# Reshaping a nanobody against a helix-turn-helix protein

The target is an HTH cro/C1-type domain-containing protein from Katanobacteria, or possibly one domain of it.

Target sequence: MSTSLIAKRIKTARKEAQLSQKELGKALSVSEKAVSSYESGRTIPPFHTLEKIAKKTSKPIRYFSEENIQEISLLSKLIIIEKQLAEIKKLLKTEA

Starting nanobody: QVKLQQSGGGLVQPGGSLRLSCAASESIFPNSLAGWYRQAPGNQRELVATIFGSGRTNYADSVKGRFTISRDNAKNTVYLQMNNLEPGDTAVYYCNLFDLDDYGGILFYWGQGTQVTVSS

Predicted complex (target, then binder):
């Protein structure tokens, strides 16, 4: 799993704020494992979680958004919509 | 945790066909967004095709009508049927899988890459 730039900046911001992964997870209401996944680049946190990270680490949100964070947020919304559509199709007995 | 194993590439003449496969080690495919990307030497990785759990598909303009993405959820496998291949299709092809974790974060998994070479 390669590290993304967002992941590196989350780790740097956490360390500069002198927080453990456990402490940051508690502040974000996510597990320590989830924080580790953000920092390794395996998971991109949703935008609202990035906002919480920015606030807790005293960084502007733009510190984390070198790429288009809005595109990432839209992708997660698209995945949710497609999952809801699949559930509706299943309930209508159109698919097994 | 999830591993994507690719197969099916190789060397083919222009006008030929290949079918790429991408098998997941766990059953997370039914509701995820799956896709194929390619990267030719000196270029950025570009999107080729995507398929949702619903069956909705999208294609890059350069491959429309020639490539077909499909999925077999029972086998946790995504396929890319590539027809009427051109030298410009030469690239390493990567499958990927996007899903959401319990906190709304985006998980992505990438396959190891499969070389496709189209030359006369």
């Amino acid at each position: 799993m390669s590290t993304s730039l967002i992941a590196k900046r989350i780790k740097t911001a956490r360390k500069e704020a002198q927080l453990s992964q456990k402490e940051l997870g508690k502040a974000l209401s996510v597990s320590e494992k989830a924080v580790s996944s953000y920092e390794s680049g395996r998971t991109i946190p949703p935008f609202h979680t990035l906002e919480k990270i920015a606030k807790k680490t005293s960084k502007p949100i733009r510190y984390f958004s070198e790429e288009n964070i809005q595109e990432i947020s839209l992708l997660s919304k698209l995945i949710i919509i497609e999952k809801q559509l699949a559930e509706i199709k299943k309930l209508l007995k159109t698919e097994a | 945790q999830v591993k994507l194993q690719q197969s099916g590439g190789g060397l083919v003449q222009p006008g030929g066909s290949l079918r790429l496969s991408c098998a997941a080690s766990e059953s997370i495919f039914p509701n995820s967004l799956a896709g194929w990307y390619r990267q030719a030497p000196g270029n950025q990785r570009e999107l080729v095709a995507t398929i949702f759990g619903s069956g909705r598909t999208n294609y890059a303009d350069s491959v429309k009508g020639r490539f077909t993405i499909s999925r077999d959820n029972a086998k946790n496998t995504v396929y890319l049927q590539m027809n009427n291949l051109e030298p410009g299709d030469t690239a390493v092809y990567y499958c990927n899988l996007f899903d959401l974790d319990d906190y709304g974060g985006i998980l992505f998994y990438w396959g190891q890459g499969t070389q496709v070479t189209v030359s006369s």

The site includes the target's helical stretch from Ile72 to Lys89, the loop from Arg42 to Pro46, and a patch around Val30 and Ala34. The nanobody approaches it with its three binding loops, CDR1, CDR2 and CDR3. Numbering runs sequentially along each chain and follows no antibody scheme.

All structures and binding effects here are computed rather than measured, and may be mistaken. Every swap is in the nanobody, and each variant is made from and compared with the parent sequence, meaning the best design so far.

## Variant 1

Problem: Is p.Ser54Asp/p.Tyr103Ile worth pursuing for binding?

Solution: No, it is predicted to bind worse, and it cannot be placed reliably. In the parent, CDR2's Ser54 hydrogen-bonds to target Glu82, which aspartate could repel. CDR3's Tyr103 lies against target Val30 and Ala34 and hydrogen-bonds to the backbone of target Ser31, a bond isoleucine's side chain cannot make. Either swap could be responsible.

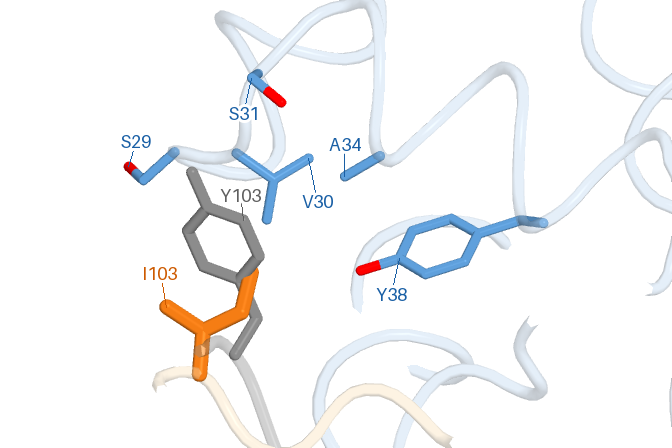
p.Tyr103Ile overlaid on the parent's pose near target Val30, Ser31 and Ala34, with the old side chain gray, the new one orange and target residues blue. The close-ups each come from a single predicted structure, whose polar contacts are dashed; the discussion ignores those that don't recur across predictions.

## Variant 2

Problem: Does p.Arg56Lys/p.Leu100Ile affect how the nanobody binds?

Solution: It seems to: predicted binding weakens, with no dependable pose. CDR2's Arg56 forms a salt bridge with target Glu82, and CDR3's Leu100 rests on target Ile79 and Ile80. Both swaps preserve chemical class, so arginine's reach or leucine's branching may matter.

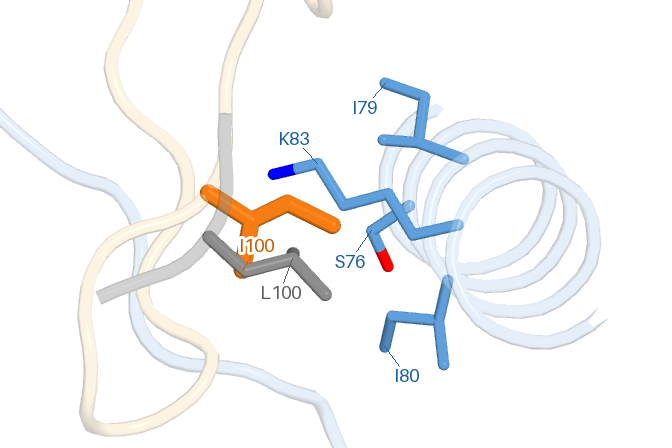
p.Leu100Ile beside target Ser76, Ile79, Ile80 and Lys83.

## Variant 3

Problem: How does p.Ser54Arg/p.Leu107Tyr compare with the parent sequence?

Solution: It probably underperforms, and its placement is uncertain. Arginine could in principle pair with target Glu82, but is far longer than the serine bonded there. In CDR3, tyrosine adds bulk where Leu107 meets target Thr43. Crowding at either spot is plausible.

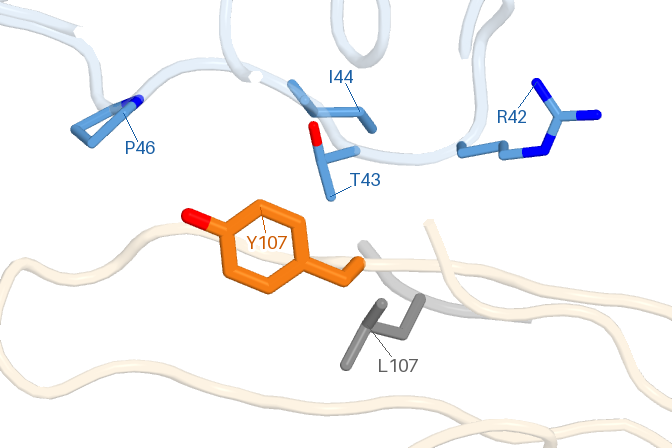
p.Leu107Tyr beside target Arg42, Thr43, Ile44 and Pro46.

## Variant 4

Problem: Does p.Asp99Tyr/p.Phe108Trp weaken or strengthen the grip on the target?

Solution: It is predicted to weaken it, leaving no trustworthy pose. Both positions are in CDR3. Tyrosine lacks the charge for Asp99's salt bridge with target Lys83, and tryptophan needs more room than Phe108 takes against target Ile44. Their effects cannot be separated.

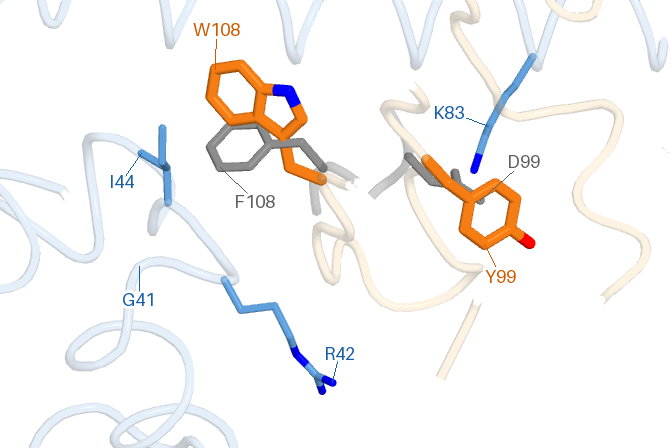
p.Asp99Tyr/p.Phe108Trp overlaid on the parent's pose near target Arg42, Ile44 and Lys83.

## Variant 5

Problem: Is p.Arg56Lys/p.Ile106Asn worth pursuing?

Solution: No, modelled binding is worse and the pose is unresolved. CDR3's Ile106 makes a backbone-to-backbone hydrogen bond with target Ile44 and nestles against target Ile72, Leu75 and Ser76. Polar asparagine seems ill suited to that largely hydrophobic patch, though lysine may also disturb the bridge to target Glu82.

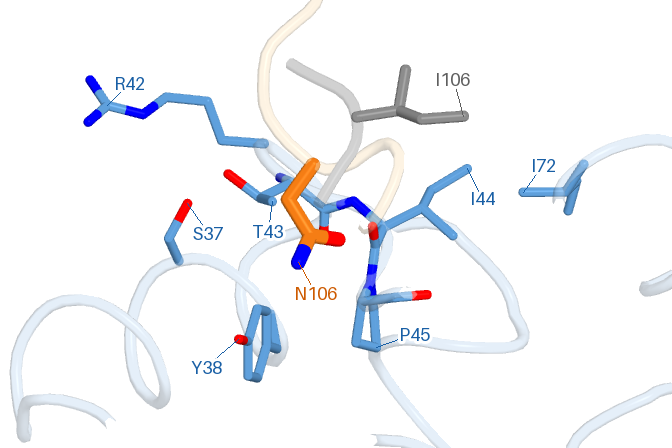
p.Ile106Asn overlaid on the parent's pose near target Thr43, Ile44, Pro45 and Ile72.

## Variant 6

Problem: Does p.Phe52Tyr/p.Leu107Thr affect binding?

Solution: It seems to: predicted binding improves. In CDR2, Tyr52 keeps phenylalanine's contacts with target Leu78 and Glu82, and nearby Ser54 gains contact with target Leu85. Thr107 hydrogen-bonds to target Thr43, which leucine only leaned against. Neither swap can claim the gain alone, and both enter the parent sequence.

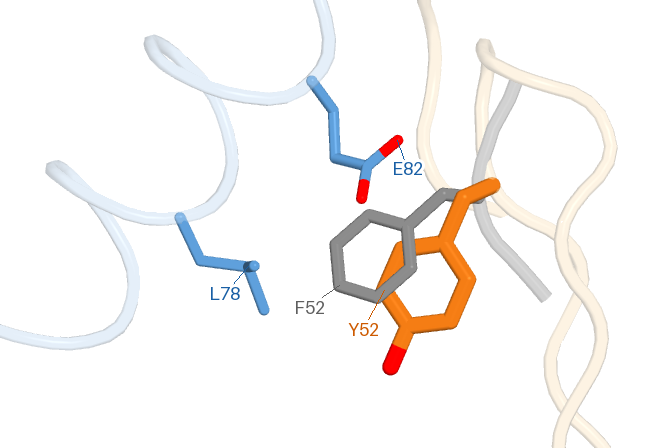
p.Phe52Tyr beside target Leu78 and Glu82.

## Variant 7

Problem: How does p.Phe108Gln compare with the parent sequence?

Solution: It probably matches it, so the parent stays. Glutamine gives up the ring's contacts with target Met1 and Ile44 but keeps the backbone hydrogen bond to target Arg42. The main chain seems to matter more here than the ring.

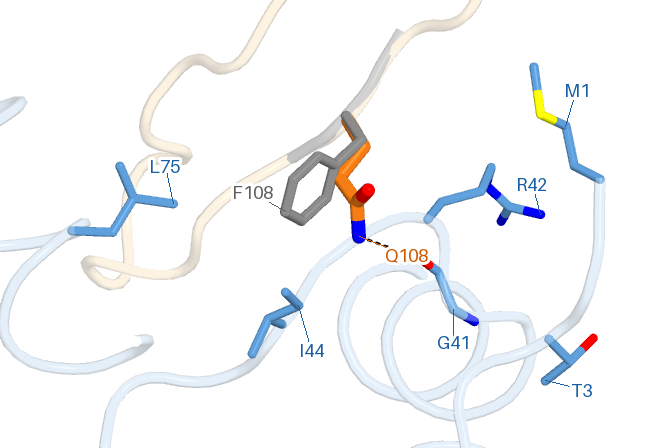
p.Phe108Gln beside target Met1, Arg42 and Ile44.

## Variant 8

Problem: Does p.Phe108Met weaken or strengthen the grip?

Solution: Neither, the predicted grip is essentially unchanged, and Phe108 remains. Methionine keeps the backbone bond to target Arg42 and touches target Ile44, though not Met1. Since glutamine does about as well without either side-chain contact, hydrophobic packing here probably adds little.

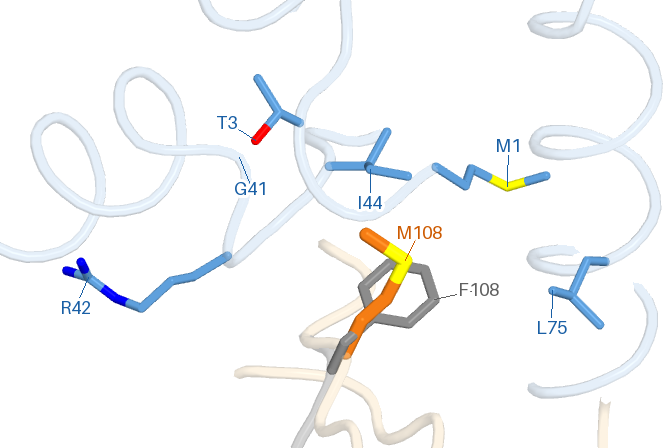
p.Phe108Met beside target Met1, Arg42 and Ile44.

## Variant 9

Problem: Is p.Tyr103Ile/p.Gly104Ser worth pursuing?

Solution: No, it is predicted to bind far worse, with no reliable placement. Isoleucine again removes the ring and hydroxyl that Tyr103 presents to target Val30, Ser31 and Ala34. Gly104 only grazes target Pro46 and Ser76, but giving it a side chain could also crowd or stiffen CDR3.

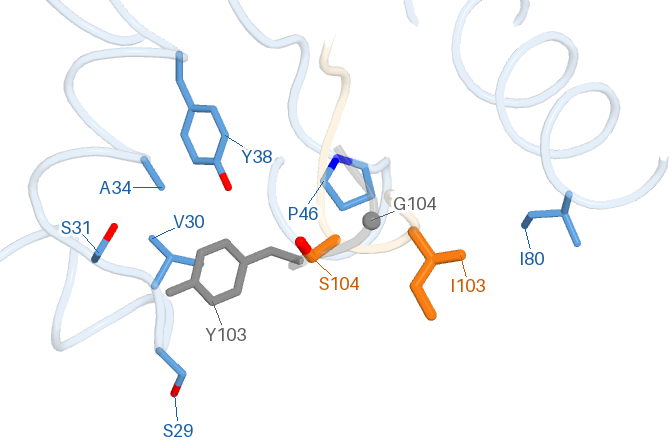
p.Tyr103Ile/p.Gly104Ser overlaid on the parent's pose near target Val30, Ser31, Ala34 and Pro46.

## Variant 10

Problem: Does p.Ile106Leu affect binding?

Solution: It doesn't appear to in the model, and Ile106 stays. Leucine retains the backbone bond to target Ile44 and the contact with target Leu75, while losing target Ser76 and Ile79. A similarly sized hydrophobic side chain seems sufficient.

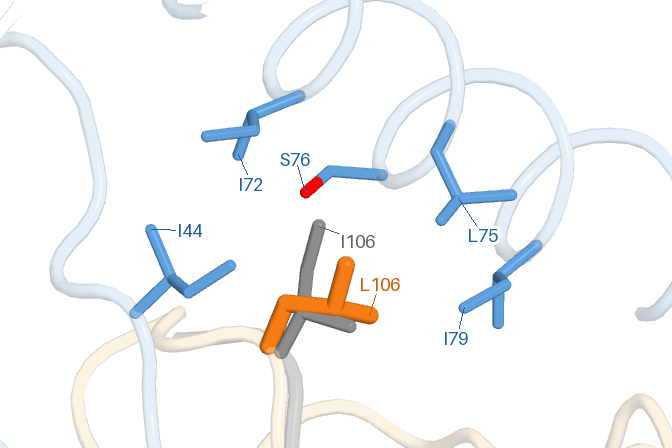
p.Ile106Leu beside target Ile44, Leu75, Ser76 and Ile79.

## Variant 11

Problem: How does p.Tyr52Leu/p.Tyr103Phe compare with the parent sequence?

Solution: It probably underperforms. Leu52 still touches target Leu78 but no longer Glu82. Phe103 covers target Val30, Ser31 and Ala34 but lacks the hydroxyl to bond with Ser31. CDR2 also loses Arg56's salt bridge and Ser54's links to target Leu85 and Lys89. A ring at 52 may steady that loop, although the missing hydroxyl at 103 could contribute too.

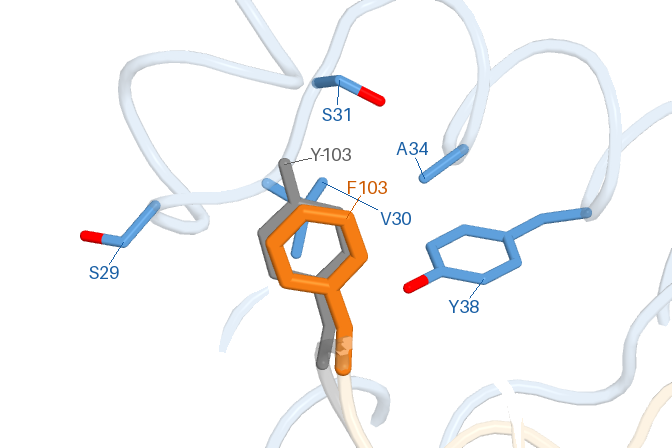
p.Tyr103Phe beside target Val30, Ser31 and Ala34.

## Variant 12

Problem: Does p.Ser32Lys/p.Gly53Ser weaken or strengthen the grip?

Solution: It is predicted to strengthen it. In CDR2, Ser53 settles against target Glu82, where glycine only brushed Glu82 and Ala86. CDR1's position 32 has no lasting target contact as serine or lysine. The closer fit at 53 may help, but an indirect effect of lysine is possible. Both swaps join the parent sequence.

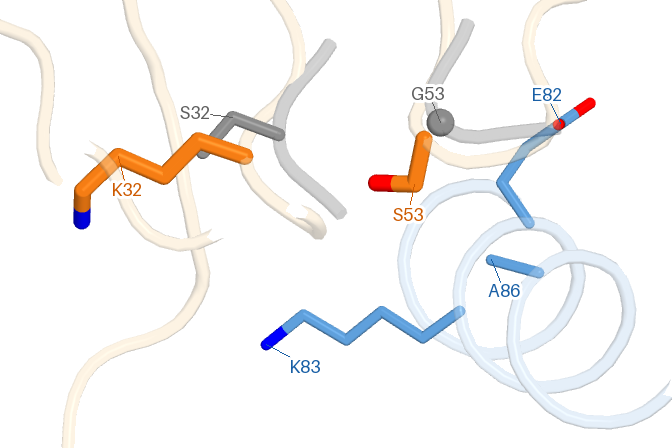
p.Ser32Lys/p.Gly53Ser with target Glu82, Lys83 and Ala86.

## Variant 13

Problem: Is p.Ser53Trp/p.Thr107Pro worth pursuing?

Solution: No, computed binding is far worse and no convincing pose emerges. Tryptophan may be too large for serine's place against target Glu82. Proline removes the hydroxyl available to target Thr43 and constrains the chain between positions 106 and 108, whose backbones both bond to the target.

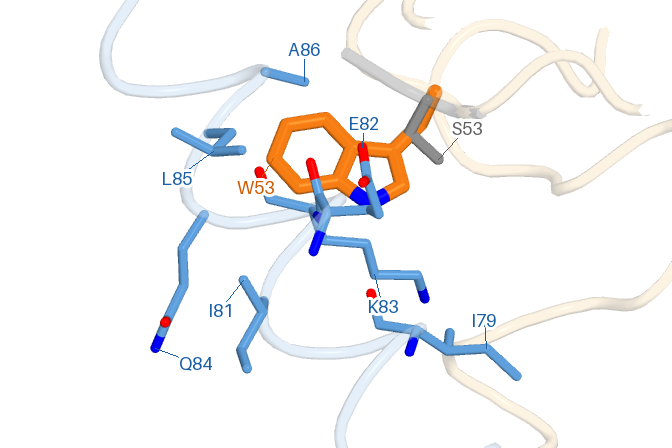
p.Ser53Trp overlaid on the parent's pose near target Ile79, Glu82, Lys83 and Ala86.

## Variant 14

Problem: Does p.Ser54Glu/p.Thr107Gln affect binding?

Solution: It seems to: predicted binding weakens greatly. Ser54's hydrogen bonds to target Glu82 and Lys89 and its contact with Leu85 disappear; Glu54 touches Lys89 but brings negative charge close to Glu82. Gln107 meets target Thr43 without bonding. Tyr52 loses target Leu78 and Ser53 loses Glu82, while the nanobody's Leu33 and Phe108 newly reach target Glu82 and Thr3, respectively. Repulsion plausibly shifts CDR2, though the swaps are not tested apart.

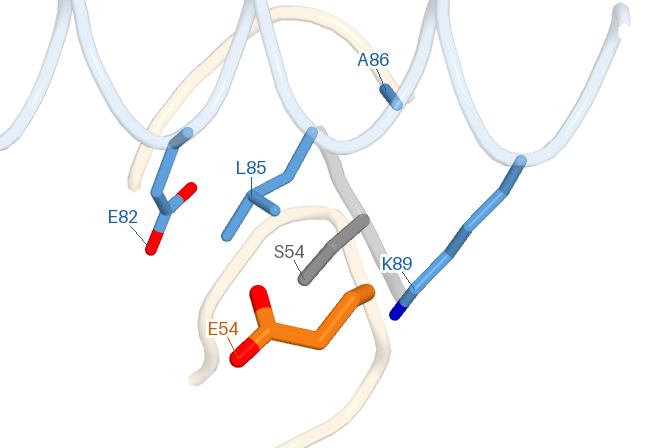
p.Ser54Glu beside target Glu82, Leu85, Ala86 and Lys89.

## Variant 15

Problem: How does p.Leu33Ala compare with the parent sequence?

Solution: It probably outperforms it, and becomes the new parent. CDR1's Leu33 touches target Ile79, whereas alanine has no persistent target contact. Ser54 now lies against target Glu82 as Ser53 loses that contact. These changes do not clearly explain the gain; less bulk may let CDR2 seat better.

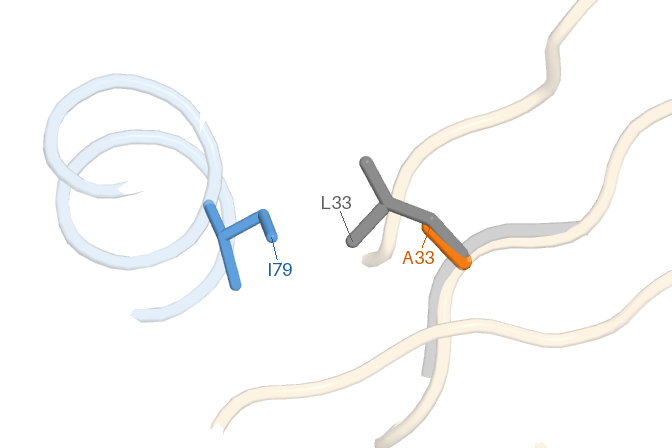
p.Leu33Ala beside target Ile79.

## Variant 16

Problem: Does p.Gly104Asp weaken or strengthen the grip?

Solution: It is predicted to weaken it greatly. Aspartate presses against target Pro46, where glycine only skims Pro46 and Ser76, so added contact brings no benefit. This lone swap suggests that CDR3 needs glycine's small size or backbone freedom, which would also fit the earlier serine result.

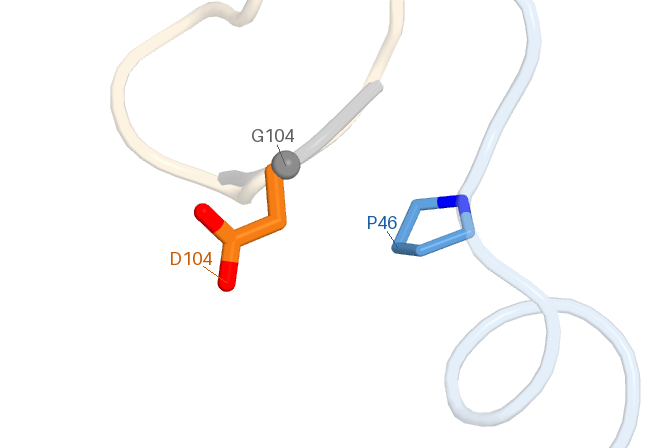
p.Gly104Asp beside target Pro46.

## Variant 17

Problem: Is p.Asp101Phe/p.Tyr103Thr worth pursuing?

Solution: No, it is expected to bind far worse, and its position on the target is unclear. CDR3's Asp101 has only glancing contact with target Thr43, but a large hydrophobic replacement could reshape the loop. Threonine has a hydroxyl, yet probably lacks tyrosine's reach to target Ser31 and its coverage of Val30 and Ala34.

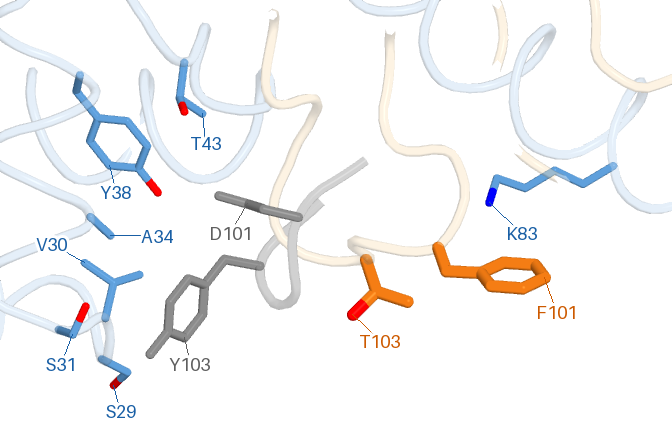
p.Asp101Phe/p.Tyr103Thr overlaid on the parent's pose near target Val30, Ser31, Ala34 and Thr43.

## Variant 18

Problem: Does p.Ser53Thr/p.Ser54Asp affect binding?

Solution: It seems to: predicted binding drops sharply. Thr53 trades serine's present contact with target Lys83 for a hydrogen bond to target Glu82. Asp54 loses Ser54's bonds to target Glu82 and Lys89 and its fit against Leu85 and Ala86, and puts like charge near Glu82. Repulsion fits every acidic swap at 54, although none is made alone.

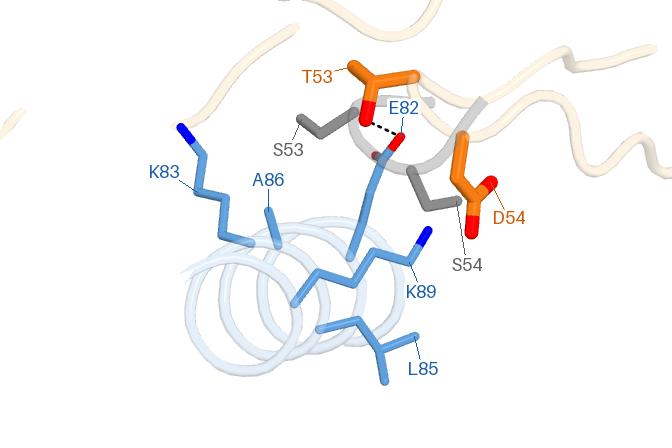
p.Ser53Thr/p.Ser54Asp beside target Glu82, Lys83, Leu85, Ala86 and Lys89.

## Variant 19

Problem: How does p.Thr107Glu compare with the parent sequence?

Solution: It probably matches it, so Thr107 stays. Glutamate loses the hydrogen bond to target Thr43 and makes only faint contact with Thr43 and Arg42. That bond therefore seems dispensable, which cautions against crediting it for the gain in variant 6.

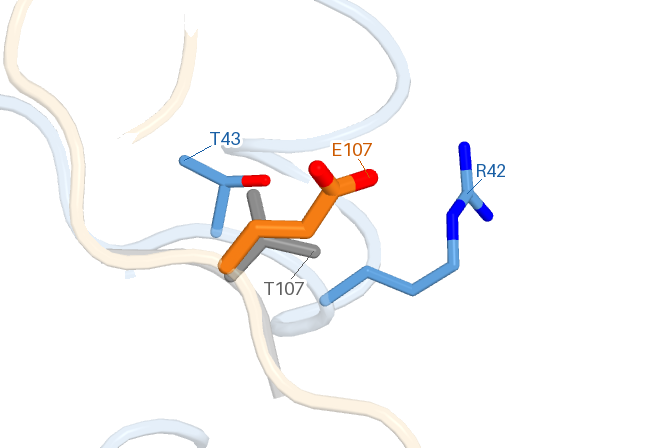
p.Thr107Glu beside target Arg42 and Thr43.

## What this target wants from a binder

The best design overall is variant 15, carrying p.Ser32Lys/p.Leu33Ala/p.Phe52Tyr/p.Gly53Ser/p.Leu107Thr. It is predicted to bind far better than the starting nanobody, with moderate confidence in the modelled interface.

Final sequence: QVKLQQSGGGLVQPGGSLRLSCAASESIFPNKAAGWYRQAPGNQRELVATIYSSGRTNYADSVKGRFTISRDNAKNTVYLQMNNLEPGDTAVYYCNLFDLDDYGGITFYWGQGTQVTVSS

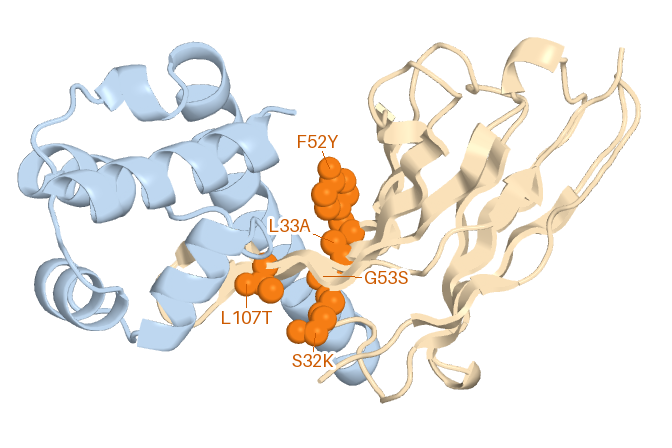
The whole final complex, with the target pale blue, the nanobody pale orange and side chains that differ from the start as orange spheres.

Along the target's helix, the predictions favor a CDR2 built around target Glu82: an aromatic ring at 52, small serines at 53 and 54, and Arg56 for the salt bridge. Target Lys83 takes a salt bridge from Asp99 and a backbone hydrogen bond from the nanobody's Asn31. In CDR1, alanine is preferred to leucine at 33.

In CDR3, they favor hydrophobic Phe98, Leu100 and isoleucine or leucine at 106 against the target surface formed by Leu75, Ile79 and Ile80. Tyr103 supplies a ring and hydroxyl to the target's Val30–Ala34 patch, with glycine beside it at 104. Backbone bonds from 106 and 108 hold target Ile44 and Arg42, while the side chains at 107 and 108 tolerate some variety.

The predictions most clearly disfavor aspartate at 104. They also argue against charged residues at 54, especially acids facing target Glu82, great bulk at 53, proline at 107, asparagine at 106, and replacing Arg56, Asp99 or Tyr103, though these cautions rest on paired swaps and are less certain.